Designing a minibinder against a Granulicatella barstar-domain protein

The site on the barstar domain-containing protein from Granulicatella sp. WM01 posed a problem of mixed chemistry: its helices and loops place many carboxylates among arginines and nonpolar side chains. Burying such a surface costs its charged groups their water, so a binder has to offer something in return. All structures and outcomes here came from computational prediction, and none was confirmed by experiment.

Target sequence: MSSIKNEMIHITKNELKEKLIHINKENTTIVELDGRNIQDKFSYIDEMREKFKLQDSHRYRDMSIEGVETINWDAFDDRMTELSGFPDDMGFVLIIYHFYEFLKDDLENKQRILRIFNNTLYFWEEEVLTVAVEWKTKAFNIYLVD

Starting sequence of the 87-residue helical binder: MNNLRAFFDFYRANPDDSFGLSDMILDYLASQGLDPLQRRQLRHRMKSLIRYAAEAPDPDALADELDRMSIEELVAYHQRVKAERAA

Modelled complex:
């Protein structure tokens, strides 16, 4: 049958309006982040944990052997492929306003997060049908806004 | 041996802790040297099989059988379960 095609694109506010016209808000969760408020990997994880209901705070923040606080990116990536806090939703939209400001002084983590986003999009549009039993594809679209 | 019995026991004791189960499985798979894509795919397959076994006529027997499988055998078994559920 026809498959969902998920996208991550960098667009303007006006273009965002056009994308949102067709969203069925009854079965779609819209998450909005303000890049001006996300200056480091920890503030990113805290926002995503709250807004995507990714409970289990101790698994996202961890300690290295030297006792430096770290992020468990594997656990975060995995949580985005389950989203059990939203059992009835057929779709998700993630909007990052002021994307230029989003982690602008931490490009390594900005790039890592974008790679995780691409993995999330692919999981829900296709991979889910291979690795999960009786799960369905879901729309998951990401709009990076400036 | 793939540690699935331990994951199954956790699942029955903590049916509402889906993320806890996922973390147990991911930690195990990382200890086995699997790359990130392999870990994600197999984590999903193993969790699906755990849920399937919990609803089987003899859950403990099936969990023990699954626990003794190689990774390759688990993937093949998972594929059979998917085919049964699609029919």
């Amino acid at each position: 049958m026809s498959s969902i095609k998920n996208e991550m694109i960098h667009i303007t506010k006006n273009e965002l309006k056009e994308k949102l016209i067709h969203i069925n808000k009854e079965n779609t969760t819209i998450v909005e982040l303000d890049g001006r408020n996300i200056q480091d990997k920890f503030s990113y994880i805290d926002e995503m944990r709250e807004k995507f209901k990714l409970q289990d705070s101790h698994r996202y923040r961890d300690m290295s052997i030297e006792g430096v606080e770290t992020i468990n990116w594997d656990a975060f990536d995995d949580r985005m492929t389950e989203l059990s806090g939203f059992p009835d939703d057929m779709g998700f939209v993630l909007i990052i306003y002021h994307f230029y400001e989003f982690l602008k002084d931490d490009l390594e983590n900005k790039q890592r997060i974008l790679r995780i986003f691409n993995n999330t999009l692919y999981f829900w549009e296709e991979e889910v049908l291979t690795v999960a039993v009786e799960w369905k594809t879901k729309a998951f679209n990401i709009y990076l806004v400036d | 041996m793939n540690n699935l019995r331990a994951f199954f026991d956790f699942y029955r004791a903590n049916p509402d802790d889906s993320f806890g189960l996922s973390d147990m499985i991911l930690d195990y798979l990382a200890s086995q040297g699997l790359d990130p894509l392999q870990r994600r795919q197999l984590r999903h397959r193993m969790k699906s099989l755990i849920r399937y076994a919990a609803e089987a006529p003899d859950p403990d027997a099936l969990a023990d059988e699954l626990d003794r499988m190689s990774i390759e055998e688990l993937v093949a078994y998972h594929q059979r379960v998917k085919a049964e559920r699609a029919a």

Each variant was built on, and compared with, the best design so far. Substitutions always refer to the binder.

Phe19Asp replaced a helix 2 ring that lay against the target's Leu54, Gln55, Arg79 and Glu82. The variant was expected to be a stronger binder and became the best design so far. Asp19 still touched Gln55 and formed a salt bridge with Arg79, a charge pairing that probably outweighed the loss of ring contacts and of a hydrogen bond from binder Ser18.

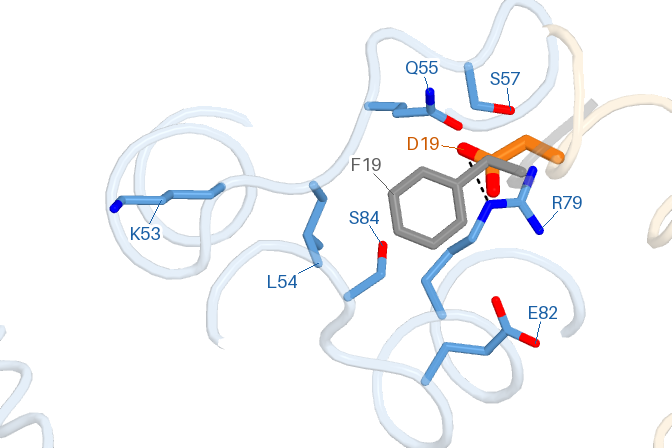
Phe19Asp near the target's Gln55, Arg79 and Glu82, with the old side chain gray, the new one orange and target residues blue. These views use one predicted model apiece and draw its polar contacts as dashes; the discussion ignores those that don't recur across predictions.

Arg45Leu and Arg85Ile together replaced a helix 3 arginine touching the target's Val131 and a helix 5 arginine touching its Val133 and Glu134. A weaker binder was expected, and the pair was dropped. Leu45 only grazed Val131, and Ile85 retained just Glu134. The shorter side chains may have lacked reach, though their effects could not be separated.

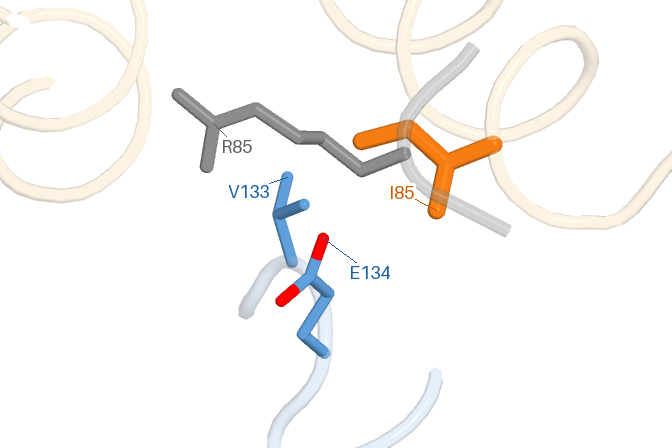
Arg85Ile beside the target's Val133 and Glu134.

Asp23Glu lengthened a helix 2 side chain that touched the target's Arg59 and paired with its Arg79. This variant was expected to bind more weakly and was set aside. Glu23 left the arginines and hydrogen-bonded to the target's His58, suggesting that the right charge also needed the right placement.

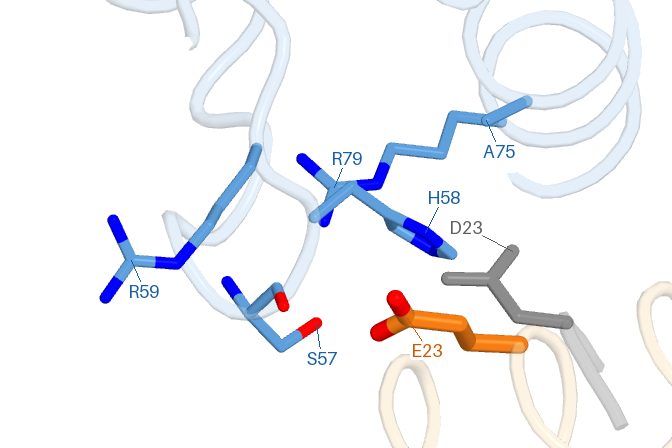
Arg59, His58 and Arg79 of the target around Asp23Glu.

Arg40Gln neutralized a helix 3 residue that bridged the target's Asp77 and Glu127. The result was expected to be a far weaker binder and was discarded. Gln40 hydrogen-bonded to the target's Asp77 and Asn119, but a neutral amide was apparently a poor substitute for a cation between carboxylates.

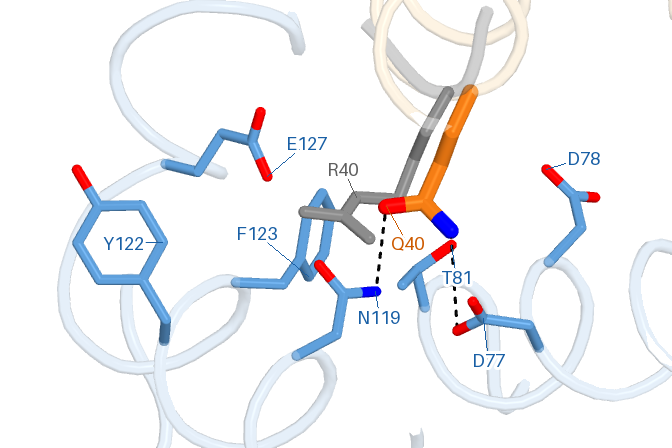
Arg40Gln among the target's Asp77, Asn119 and Glu127.

Lys82Gly removed a helix 5 side chain that hydrogen-bonded to the target backbone at Leu129 and Ala132 and rested on Thr130 and Val133. Predicted binding weakened, so lysine stayed. Gly82 scarcely reached Val133. Backbone carbonyls are good partners for an ammonium group, and a new hydrogen bond from binder Arg45 to the target's Thr130 backbone seemingly did not make up the loss.

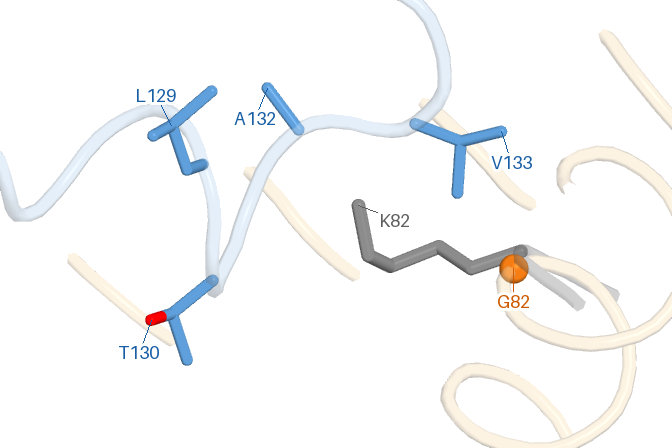
Lys82Gly beside the target's Leu129, Thr130, Ala132 and Val133.

Gln41Phe replaced a helix 3 amide that hydrogen-bonded to the target's Glu127 and touched its Val131. The variant was expected to be a much weaker binder and was not kept. Phe41 contacted only Val131. The ring could offer the carboxylate no comparable hydrogen bond, which likely contributed.

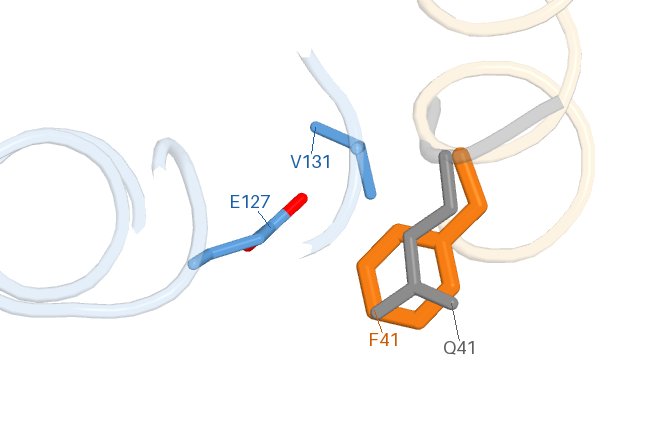
Gln41Phe with the target's Glu127 and Val131.

Asp19Phe undid the earlier substitution, removing the partner of the target's Arg79, while Leu37Arg changed a helix 3 residue that hardly met its Glu127. The pair was expected to bind about equally well and was not adopted. Phe19 recovered its original contacts, and Arg37 formed a salt bridge with Glu127. That gain may have offset the reversion, but Leu37Arg was never tried alone.

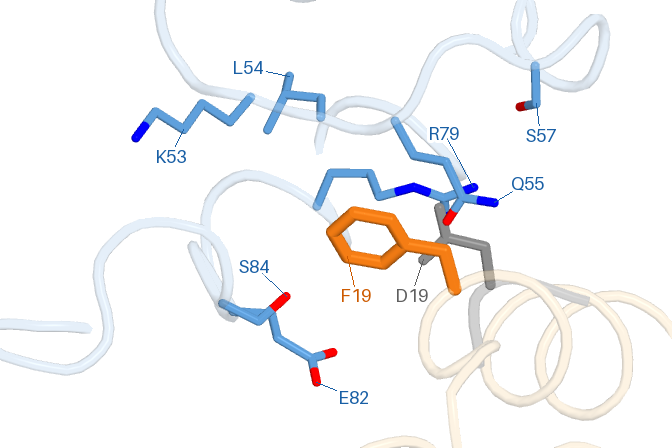
Asp19Phe near the target's Leu54, Gln55, Arg79 and Glu82.

Arg85Lys exchanged cations at the position lying against the target's Val133 and Glu134. Expected binding was essentially unchanged, and arginine was retained. Lys85 touched the same residues, so either long, positive side chain seemed adequate.

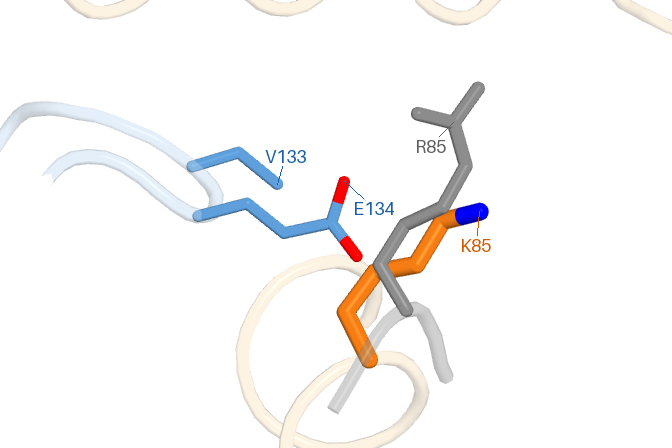
Arg85Lys next to the target's Val133 and Glu134.

His78Phe replaced a helix 5 imidazole that hydrogen-bonded to the target's Val131 backbone and touched Val131 and Val133. Expected to be a stronger binder, this variant became the best design so far. Phe78 gave up the hydrogen bond but lay across Val131, Ala132 and Val133. Covering this nonpolar stretch was probably worth more than the polar contact.

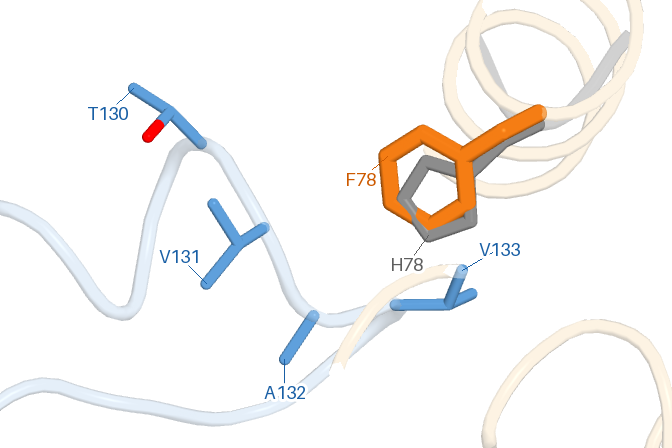
His78Phe along the target's Val131, Ala132 and Val133.

Leu26Tyr altered a helix 2 residue resting on the target's Asp78, and Arg51Asn removed a helix 3 salt bridge to its Glu82. Together they were expected to leave binding about the same, and neither was carried forward. Tyr26 touched the target's Ala75 and Asp78 and hydrogen-bonded to its Asp74 backbone, while Asn51 had no lasting contact. A gain and a loss may have cancelled, or both may have mattered little.

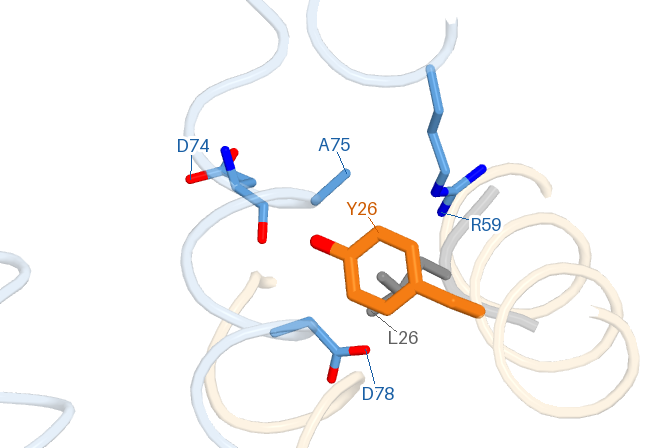
Leu26Tyr near the target's Asp74, Ala75 and Asp78.

Leu26Asn put a small polar group in place of that same leucine on the target's Asp78. It was expected to give a weaker binder and was dropped. Asn26 merely brushed the target's Asp74 and Asp78, binder Asp19 came close to the like-charged Asp78, and binder Arg43 lost its bridge to the target's Glu82. Bulk at position 26, which tyrosine also supplied, may have helped seat the helix.

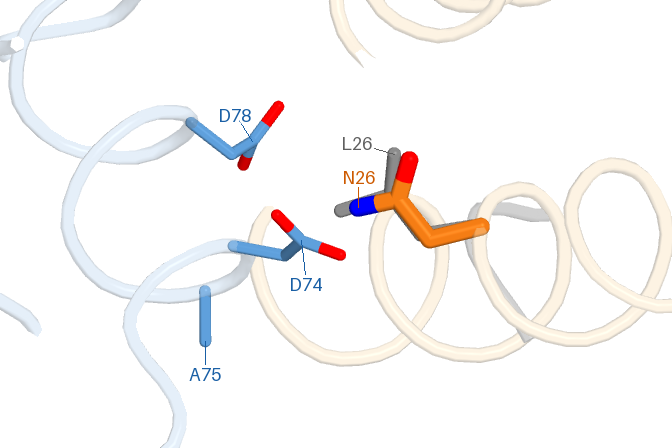
Leu26Asn with the target's Asp74 and Asp78.

Lys82Glu reversed the charge of the residue that bonded to the target's Leu129 and Ala132 backbone and touched Thr130. A far weaker binder was expected, and lysine again stayed. Glu82 of the binder made only marginal contact with Leu129. A carboxylate cannot donate hydrogen bonds to carbonyls and would tend to repel them, which may explain why it fared worse than glycine.

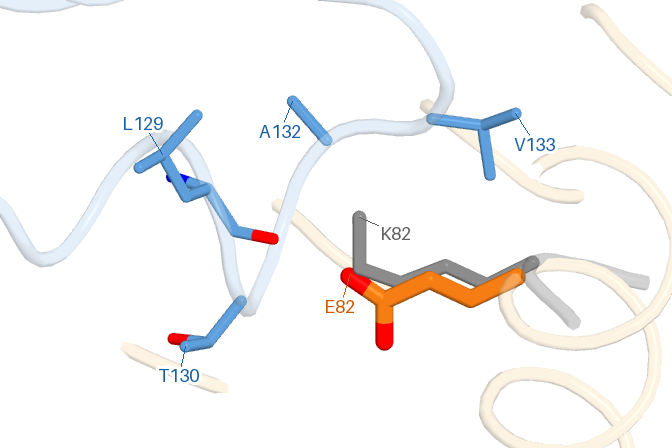
Lys82Glu beside the target's Leu129, Thr130 and Ala132.

Arg39Pro removed a helix 3 salt bridge to the target's Asp74, and Arg85Glu replaced the arginine that touched its Val133 and paired with Glu134. The combination was expected to bind much more weakly and was discarded. Pro39 made no stable contact, whereas Glu85 still touched both loop residues and hydrogen-bonded to the Glu134 backbone. Lost charge pairing, repulsion or helix distortion by proline could each have contributed.

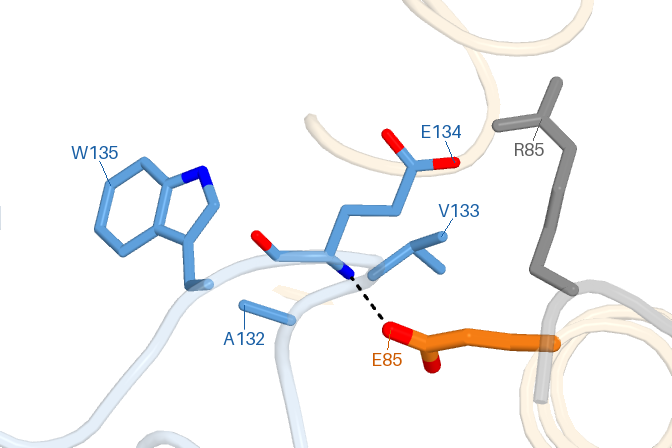
Arg85Glu near the target's Val133 and Glu134.

Asp23His replaced the carboxylate that now paired with the target's Arg59 and Arg79. This variant was expected to be a weaker binder and was set aside. His23 touched the target's Arg59 and Ala75 without salt bridges, although binder Asp17 picked up Arg59. As with glutamate, losing the Arg79 pairing was a likely cause.

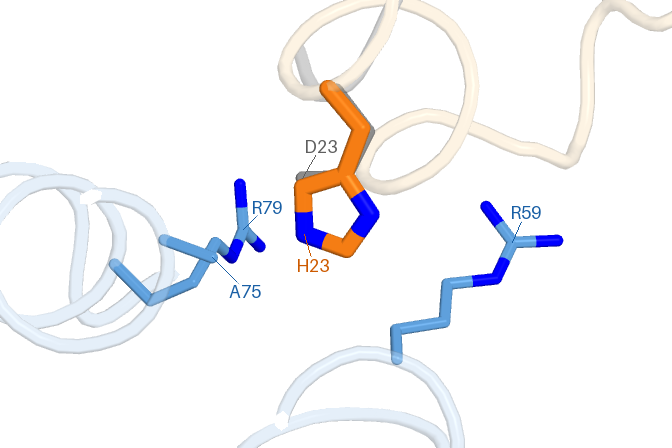
Asp23His among the target's Arg59, Ala75 and Arg79.

Ala30Arg extended a helix 2 residue with no regular target contact, and Arg43Lys changed a helix 3 residue bridging the target's Asp78 and Glu82. The pair was expected to make a stronger binder and became the best design so far. Arg30 formed a salt bridge with the target's Asp74, and Lys43 preserved the existing bridges. Binder Asp17 also paired with the target's Arg59, while binder Arg51 lost Glu82. The added charge pairing plausibly helped, but neither substitution could be credited alone.

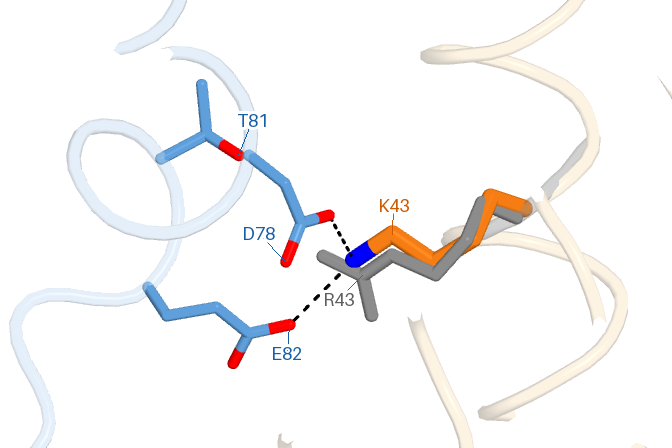
Arg43Lys with the target's Asp78, Thr81 and Glu82.

Arg45Phe put a ring in place of the arginine touching the target's Val131. Expected binding fell sharply, and arginine was retained. Phe45 still touched Val131, but binder Lys82 and Arg85 lost contact with the target's Thr130 and Glu134, respectively. The ring may have disturbed how helix 5 met the target, though these contacts did not fully explain so large a drop.

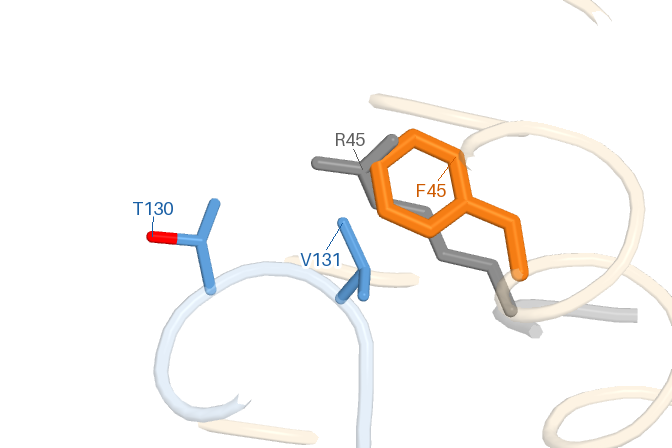
Arg45Phe beside the target's Thr130 and Val131.

The best design overall carried Phe19Asp, Ala30Arg, Arg43Lys and His78Phe. It had a confidently predicted interface and was expected to be a far stronger binder than the starting design.

Final sequence: MNNLRAFFDFYRANPDDSDGLSDMILDYLRSQGLDPLQRRQLKHRMKSLIRYAAEAPDPDALADELDRMSIEELVAYFQRVKAERAA

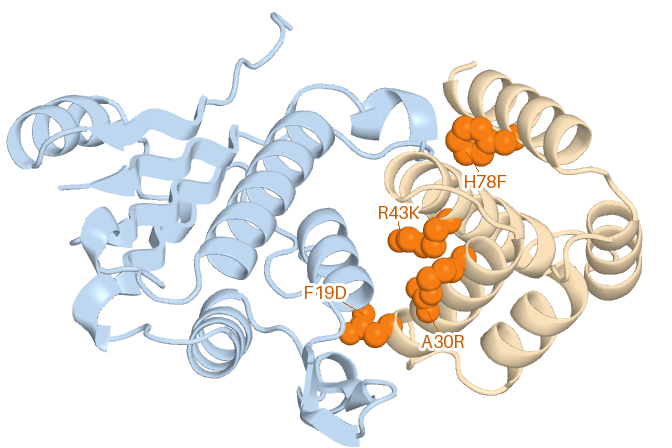
The final complex, with the target pale blue, the binder pale orange and side chains that differ from the start as orange spheres.

The predictions favored a binder that matched charge locally: short carboxylates at positions 19 and 23 facing the target's Arg79 and Arg59, and cations facing its acidic residues. Arg40, between the target's Asp77 and Glu127, had the clearest support, accompanied by Arg30 and Arg39 at Asp74, Lys43 at Asp78 and Glu82, and Lys47 at Glu82. Along the target's Leu129 to Glu134 stretch, they favored phenylalanine at binder position 78, lysine at 82, glutamine at 41, arginine at 45 and either arginine or lysine at 85. Position 26 appeared to need bulk. Binder His44 sat against the target's Thr81, Phe123, Val131 and Trp135 but was never varied. The predictions argued against lengthening or neutralizing binder Asp23, neutralizing Arg40, putting a small polar residue at 26, removing or reversing the charge at 82, and placing phenylalanine at 41 or 45.